Fitting an antibody to ribosomal protein uL22c

How do you cover a greasy patch when there are charges all around it? That is the problem posed by this site on the large ribosomal subunit protein uL22c, a largely helical surface where methionine, leucine and isoleucine lie among glutamates and arginines. A binder has to bury the hydrocarbon without stranding the charges. Every structure and every effect on binding here comes from computation, with no experiment behind it.

The target sequence is: MWLKKKKREVRALGRHISLSADKARRVINQIRGRSYEETLMILELMPYRACYPILKLVYSAAANASSNMGSDEANLLISKAEVNEGTSVKKFKPRARGRSYAIKRTTCHIIIVVKDTSLDEYEEIDFFKKPR

We start from this antibody Fv: VH: QVQLTESGPGLVAPSQSLSITCTVSGFSLTDEFIHWVRQPPGKGLEWLVVISQRGYKLYNSALKSRLSISKDNSKSQVFLKMNSLQTDDTAMYYCARGKTLEYWGQGTTLTVSS VL: DIELTQSPATLSVTPGDSVSLSCRASQSVYDDLHWYQQKSHESPRLLIKYASTLESGIPSRFSGSGSGTDFTLSINSVETEDFGMYFCQQSDMLNWTFGGGTKLEIK

Co-folded model of the target and the binder:
């Protein structure tokens, strides 16, 4: 009987975040592929208010991994991190002279996936398909 | 009053290991980041490693294979170990506190020489 | 790693002069750029954080400006205690790096 290793993942999705995709990518590119512990340090050391929504998503993904899979934080890594452009939202601000003006607010969607590198799922390999 | 004080061996032979200690006072290690930074004689500064309030660590990637950091919160001490010392590891070694290195120790000199 | 290039390497001035020290980053560090002073036989001392924020206890004759790749530390009316080395440091991207420094010396 041949066994093939399967990896387990948990994702967190942030929708309609008031942050441009470019600003979010600056942060996301630094955490992709890093351990959970390194990721928290990077996000806590950066001065950006943009890091807080991403930090919350990372916490959420880790909490779900602990709850759903019994994962230890020490074994988690950021296996995927993606940013997609969201819909721009117009806001109108009143002025003291009764005029208003439009401000365009950009949004994005952020996906964080964590993987528990200690949890392996094995599947039986078909004997007539060569193992890899 | 915030104070950081480094202590170490001073002189070490090549291929040996460094162990240096940062002793802090005026604050708790559970509240602050602590960094190690070195400065070769007559040269600039090089960041080595940081340890967080919770004990999480980030290493300079060029040196990660030779560095380790740890701390003892109850003794107010942070420890730096560096393996496989070479002469170009000769430098002043500082510990520093904060996100923007607001407080620095006086430094301890390491000379790597046979 | 992001390289920080400081210029000039040495700046000779008379007390009372106003001076500007340059730091250029090899790629944008946004405003994650900090300035330190190091006097002879002393540890570095934080002067300016996040490009332009004066650290508590630092004299108001020090100021910082710039963003992205080009940054300036200015000293209005240099005092005798200001002579020494000045370093910039970026905290935008790991590894965190320092510039090579500018020596401010008496003419």
């Amino acid at each position: 009987m041949w066994l093939k290793k399967k990896k387990r993942e948990v994702r967190a999705l942030g929708r309609h975040i008031s942050l441009s995709a470019d600003k979010a990518r600056r942060v996301i590119n630094q955490i992709r592929g890093r351990s959970y512990e390194e990721t928290l340090m990077i996000l806590e050391l950066m001065p950006y208010r943009a890091c807080y929504p991403i930090l919350k998503l990372v916490y959420s993904a880790a909490a779900n991994a602990s709850s759903n899979m019994g994962s230890d934080e020490a074994n988690l890594l950021i296996s995927k991190a993606e940013v997609n452009e969201g819909t721009s939202v117009k806001k109108f601000k009143p002025r003291a002279r009764g005029r208003s003006y439009a401000i365009k607010r950009t949004t994005c969607h952020i996906i964080i996936v964590v993987k528990d590198t200690s949890l392996d799922e094995y599947e039986e390999i078909d004997f007539f398909k060569k193992p890899r | 009053q915030v104070q950081l004080t480094e202590s170490g061996p001073g002189l070490v032979a090549p291929s040996q290991s460094l162990s240096i200690t940062c002793t802090v006072s005026g604050f708790s290690l559970t509240d602050e980041f602590i960094h190690w930074v070195r400065q070769p004689p007559g040269k600039g500064l090089e960041w080595l490693v940081v340890i967080s309030q919770r004990g999480y660590k980030l290493y300079n990637s060029a040196l990660k294979s030779r560095l380790s950091i740890s701390k003892d919160n109850s003794k107010s001490q942070v420890f730096l170990k560096m393996n496989s010392l070479q002469t170009d590891d000769t430098a002043m070694y500082y510990c520093a506190r904060g996100k923007t290195l607001e407080y620095w120790g006086q430094g301890t000199t390491l000379t790597v020489s046979s | 790693d992001i390289e920080l290039t400081q210029s000039p390497a040495t700046l000779s001035v008379t007390p009372g002069d106003s001076v500007s020290l340059s730091c250029r980053a090899s790629q944008s560090v946004y405003d994650d750029l900090h300035w330190y002073q190091q006097k002879s036989h002393e540890s570095p001392r934080l002067l300016i954080k996040y490009a332009s924020t004066l650290e508590s206890g630092i004299p108001s004759r020090f100021s910082g400006s710039g963003s992205g790749t080009d940054f300036t530390l200015s000293i209005n009316s240099v005092e005798t205690e200001d002579f020494g080395m000045y370093f910039c440091q970026q905290s935008d991207m790991l590894n965190w790096t320092f510039g090579g420094g500018t020596k401010l010396e008496i003419k």

Numbering runs sequentially along each chain. Antibody residues carry HC or LC, for heavy or light chain, and unlabelled residues are the target's. Each variant is built on and compared with the reference, the best design so far.

When HC S52L is introduced, the predicted complex is far weaker. The original serine in CDR-H2 rests against Met41, while the variant cannot be placed reliably on the target. Leucine may suit methionine chemically yet be too bulky here. We keep the serine.

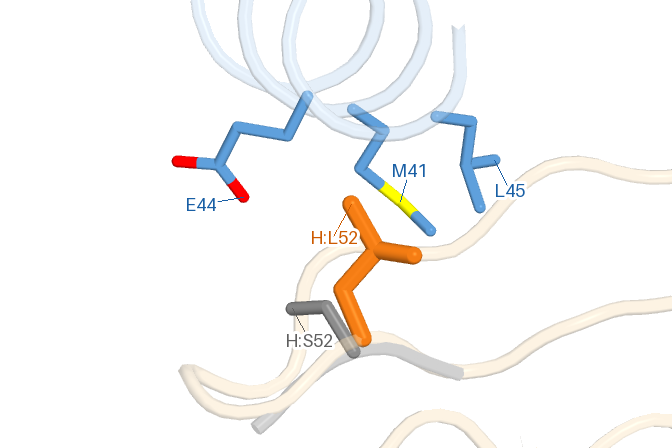
HC S52L laid onto the reference pose near Met41, Glu44 and Leu45, with the old side chain gray, the new one orange and target residues blue. The close-ups each come from a single predicted structure, whose polar contacts are dashed; a bond that most other predictions lack is treated as absent in the text.

For HC V50Y, the computed effect on binding is strongly unfavorable. The valine, also in CDR-H2, touches the same Met41, and tyrosine yields no trustworthy binding mode. Presumably the ring crowds a space that fits a small aliphatic group, so valine stays.

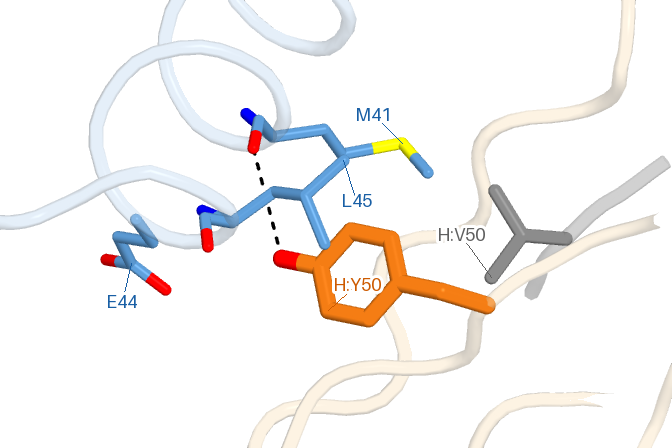
HC V50Y near Met41, Glu44 and Leu45.

The predicted effect of HC S52G + LC Y30K + LC L94E + LC W96Y is sharply negative. The original residues meet Met41, Arg26, Ile42 and Leu45, respectively, and the variant has no dependable pose. Lysine facing arginine and glutamate facing isoleucine both look awkward, but we cannot single out a cause. We drop all four.

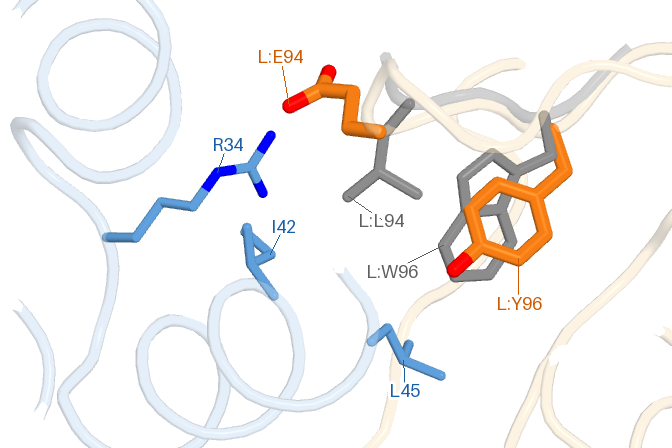
LC L94E + LC W96Y laid onto the reference pose near Arg34, Ile42 and Leu45.

With LC D92E, modelled binding comes out stronger than for the reference. The aspartate in CDR-L3 lies against Arg26, forms a salt bridge with it and makes a backbone hydrogen bond to Gln30. Glutamate keeps all that and adds a further hydrogen bond to Gln30, probably thanks to its longer reach. This becomes the reference.

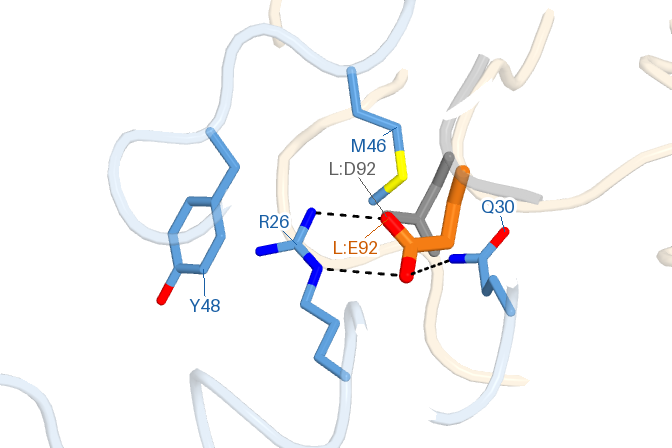
LC D92E among Arg26, Gln30, Met46 and Tyr48.

Predicted binding with HC F33V + LC Y30L + LC Y50F + LC E92T worsens greatly. In the reference, HC Phe33 covers Met41 and Leu45, LC Tyr30 and LC Glu92 engage Arg26, and LC Tyr50 meets Pro47. The variant gives no credible pose. Losing two rings and a charge could explain that, though the effects are inseparable. The reference stands.

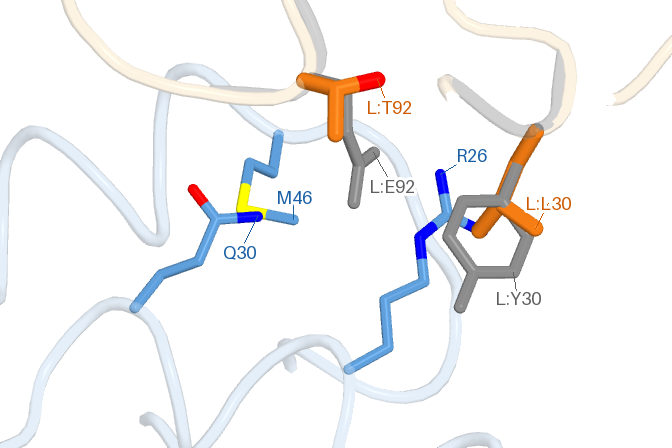
LC E92T + LC Y30L laid onto the reference pose near Arg26, Gln30 and Met46.

Relative to the reference, LC M93I seems, in the model, to leave complex formation unaffected. Either side chain at this CDR-L3 position only grazes Gln30. Nearby, LC Asp31 gains a salt bridge to Arg26 while LC Glu92 loses its hydrogen bonds to Gln30, perhaps an even trade. Methionine stays.

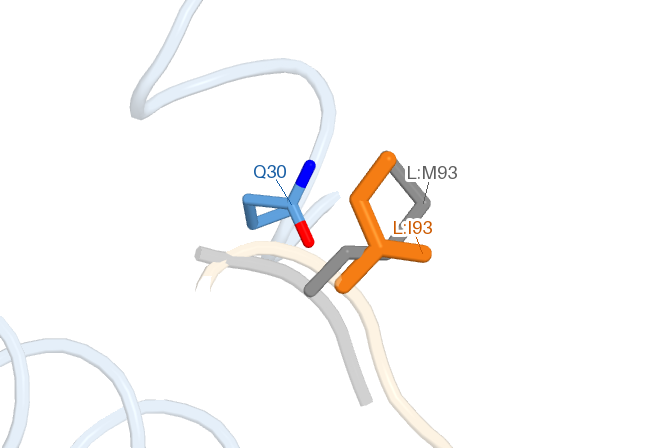
LC M93I beside Gln30.

When HC H35W + HC Y56R + LC S52T + LC M93I is introduced, the predicted complex is tighter. Tryptophan in CDR-H1 reaches Leu45, where histidine made no lasting contact. Arginine in CDR-H2 lies along Glu37, Leu40 and Met41 as tyrosine did, and adds a salt bridge to Glu73. Its hydrocarbon stem and positive tip suit this mixed surface. The HC Lys57 backbone also gains a hydrogen bond to Glu37.

LC position 52 stays off the target, and LC M93I was neutral alone, with the same nearby trade seen again here. The heavy-chain pair is therefore the likelier source of the gain. All four enter the reference.

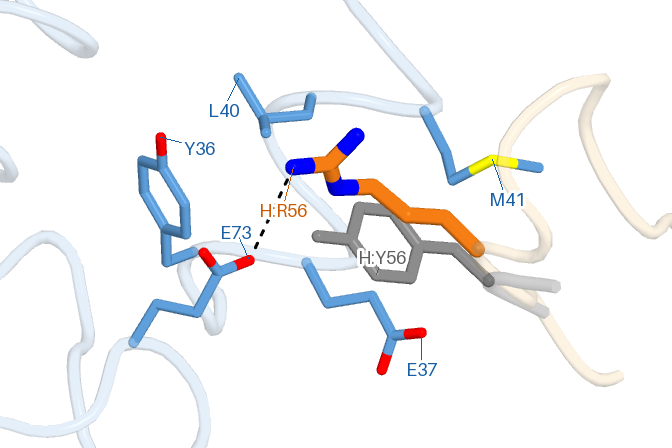
HC Y56R among Tyr36, Glu37, Leu40, Met41 and Glu73.

For LC D31R, the computed effect on binding is neutral. The CDR-L1 aspartate's salt bridge to Arg26 disappears, arginine finds no stable partner, and HC Phe33 loses touch with Glu44. That bridge apparently contributes little, perhaps because other acids still attend Arg26. We retain aspartate.

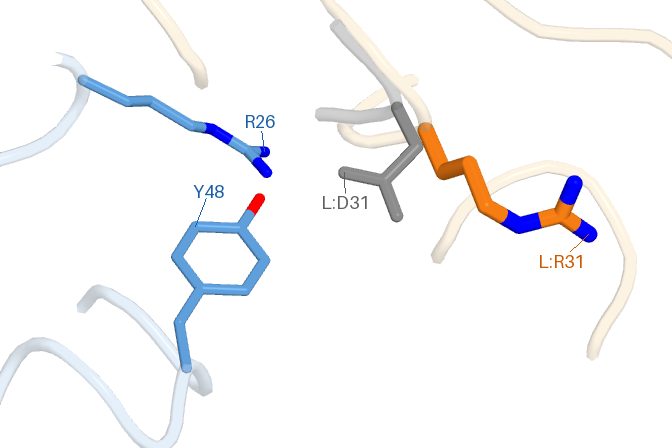
LC D31R near Arg26 and Tyr48.

The predicted effect of LC I93H is neutral. Histidine turns a glancing contact with Gln30 into a hydrogen bond, which may merely replace one to water. Isoleucine remains.

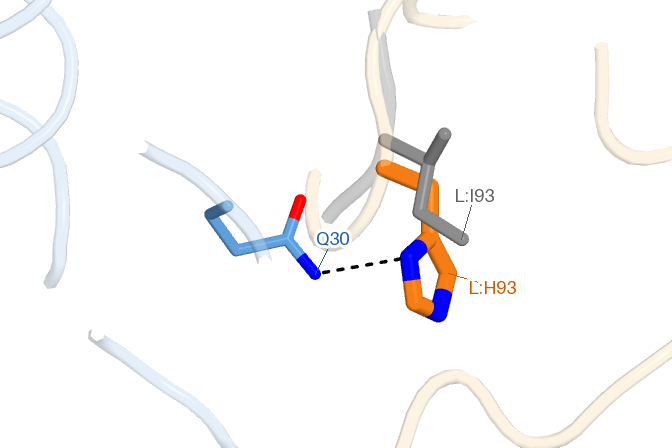
LC I93H beside Gln30.

With HC L58V, modelled binding comes out weaker than for the reference. Both side chains touch Glu38 and Met41 from CDR-H2, but the shorter valine probably covers them less fully. HC Phe33 loses Glu44 too, although that also happened in a neutral variant. We keep leucine.

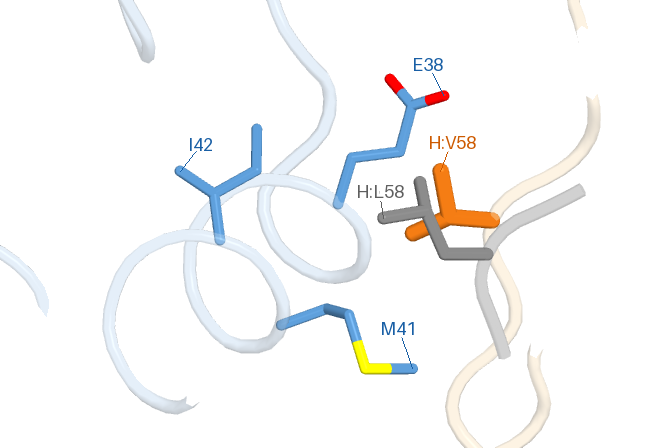
HC L58V near Glu38, Met41 and Ile42.

Predicted binding with HC E102D + LC D32N + LC L94Y + LC W96T improves. In CDR-L3, LC Leu94 touched Arg34 and Ile42; tyrosine instead makes a backbone hydrogen bond with Arg34 and leans on Leu45. LC Thr96 gives up the tryptophan's contact with Leu45, so one ring may be making room for another. HC position 102 stays out of contact.

LC Asn32 only brushes Pro47 and Tyr48, where aspartate bonded to Arg26 and Tyr48. LC Asp31 and LC Glu92 lose their salt bridges to Arg26 as well, and HC Lys99 leaves Leu45. The contacts alone do not account for the gain, and the whole set becomes the reference.

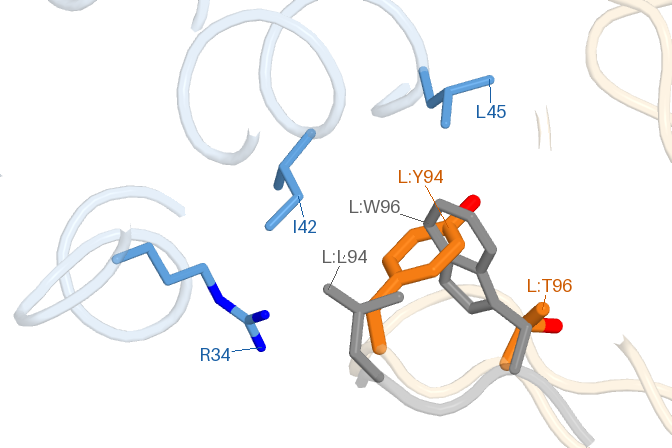
LC L94Y + LC W96T near Arg34, Ile42 and Leu45.

Relative to the reference, LC Y30Q seems to leave predicted complex formation unchanged. Glutamine in CDR-L1 lies against Arg26 as tyrosine does and adds a hydrogen bond, possibly offsetting the lost ring. Tyrosine stays.

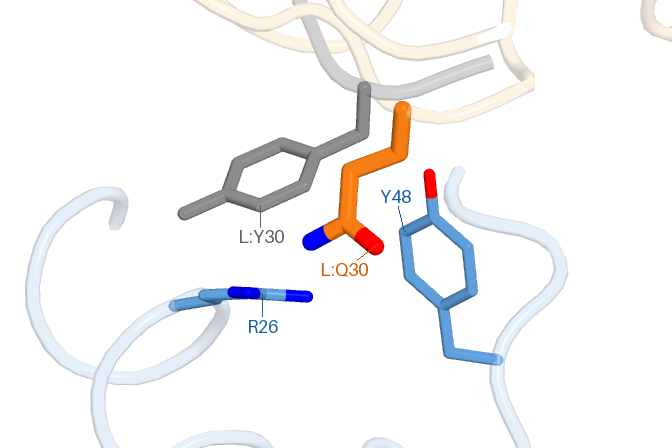
LC Y30Q near Arg26 and Tyr48.

When HC F33D + HC G55I + LC Y50I + LC Y94R is introduced, the predicted complex is much weaker. The antibody shifts on the target. HC Asp33 keeps Leu45 but loses Met41 and Glu44, while LC Arg94 abandons Arg34 and Leu45 and just skims Glu38. HC Ile55 loses glycine's faint contact with Glu37, and LC Ile50 keeps Pro47 and adds Tyr48.

HC Val50 and HC Ser52 slide from Met41 to Leu45 and Glu44, respectively, and HC Trp35 leaves Leu45. Replacing rings with charges on a hydrophobic patch is a plausible cause. We keep none of these substitutions.

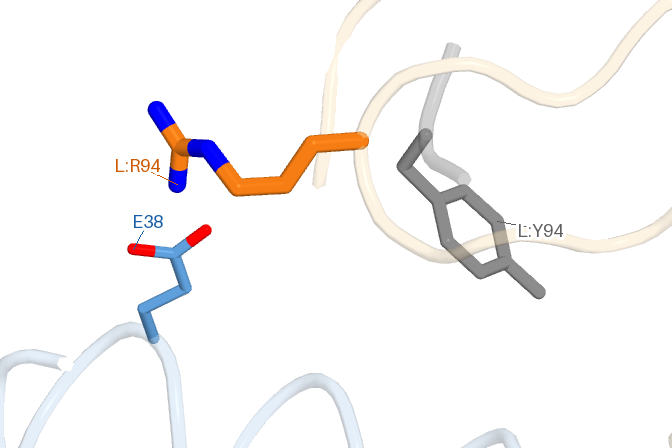
LC Y94R near Glu38, with the reference laid onto the variant's pose.

For HC W35H + HC R56Y + LC E92D + LC I93M, the computed effect is strongly unfavorable. These return to the starting residues, removing the HC Trp35 contact with Leu45 and the HC Arg56 bridge to Glu73. LC Tyr94 moves off Leu45, and it and HC Lys57 lose their backbone hydrogen bonds. LC position 93 still touches Gln30, and LC Asp92 regains the salt bridge to Arg26, evidently without compensating. This supports the earlier substitutions as a group, and the reference holds.

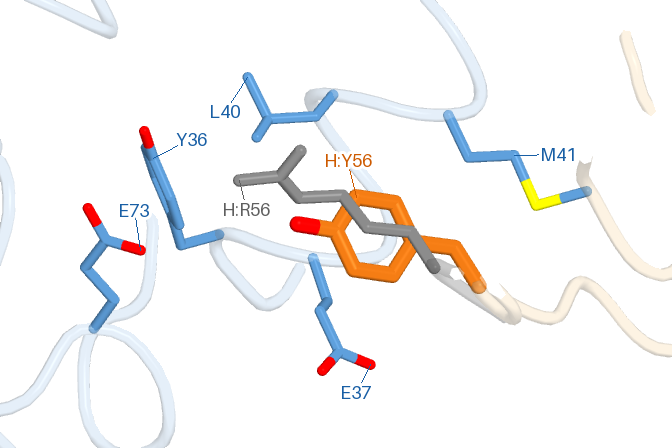
HC R56Y among Tyr36, Glu37, Leu40, Met41 and Glu73.

The best design thus carries HC H35W + HC Y56R + HC E102D + LC D32N + LC S52T + LC D92E + LC M93I + LC L94Y + LC W96T. Its interface is modelled with confidence, and its predicted binding is far better than at the start.

Its sequence is: VH: QVQLTESGPGLVAPSQSLSITCTVSGFSLTDEFIWWVRQPPGKGLEWLVVISQRGRKLYNSALKSRLSISKDNSKSQVFLKMNSLQTDDTAMYYCARGKTLDYWGQGTTLTVSS VL: DIELTQSPATLSVTPGDSVSLSCRASQSVYDNLHWYQQKSHESPRLLIKYATTLESGIPSRFSGSGSGTDFTLSINSVETEDFGMYFCQQSEIYNTTFGGGTKLEIK

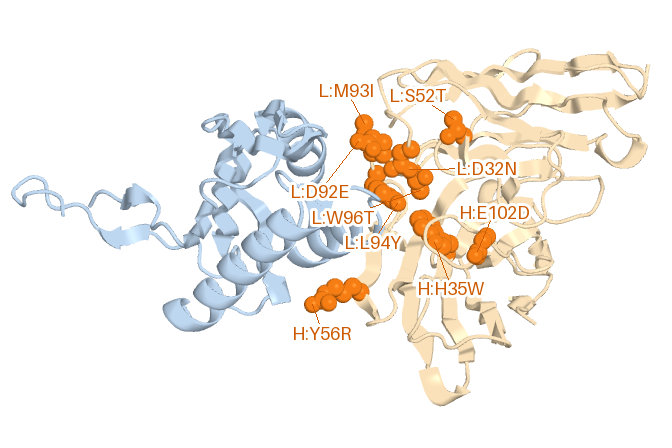
The final complex, with the target pale blue, the antibody pale orange and side chains changed from the start as orange spheres.

So what does this target want? The predictions favor close coverage of Met41 and Leu45, using aromatic rings at HC 33, HC 35 and LC 94, small side chains at HC 50 and HC 52, and leucine over valine at HC 58. At the acidic rim they favor positive partners, with HC Arg56 facing Glu73 and HC Lys64 facing Glu38. Glutamate at LC 92 ends up bonding to Tyr48, and LC Tyr50 covers Pro47. Several of these preferences rest on grouped substitutions or on contacts alone.

Salt bridges to Arg26 appear dispensable, and extra hydrogen bonds from LC 30 or LC 93 bring no predicted gain. What the predictions warn against is bulk at HC 50 or HC 52 and, more tentatively, charges in place of the rings that cover the hydrophobic center.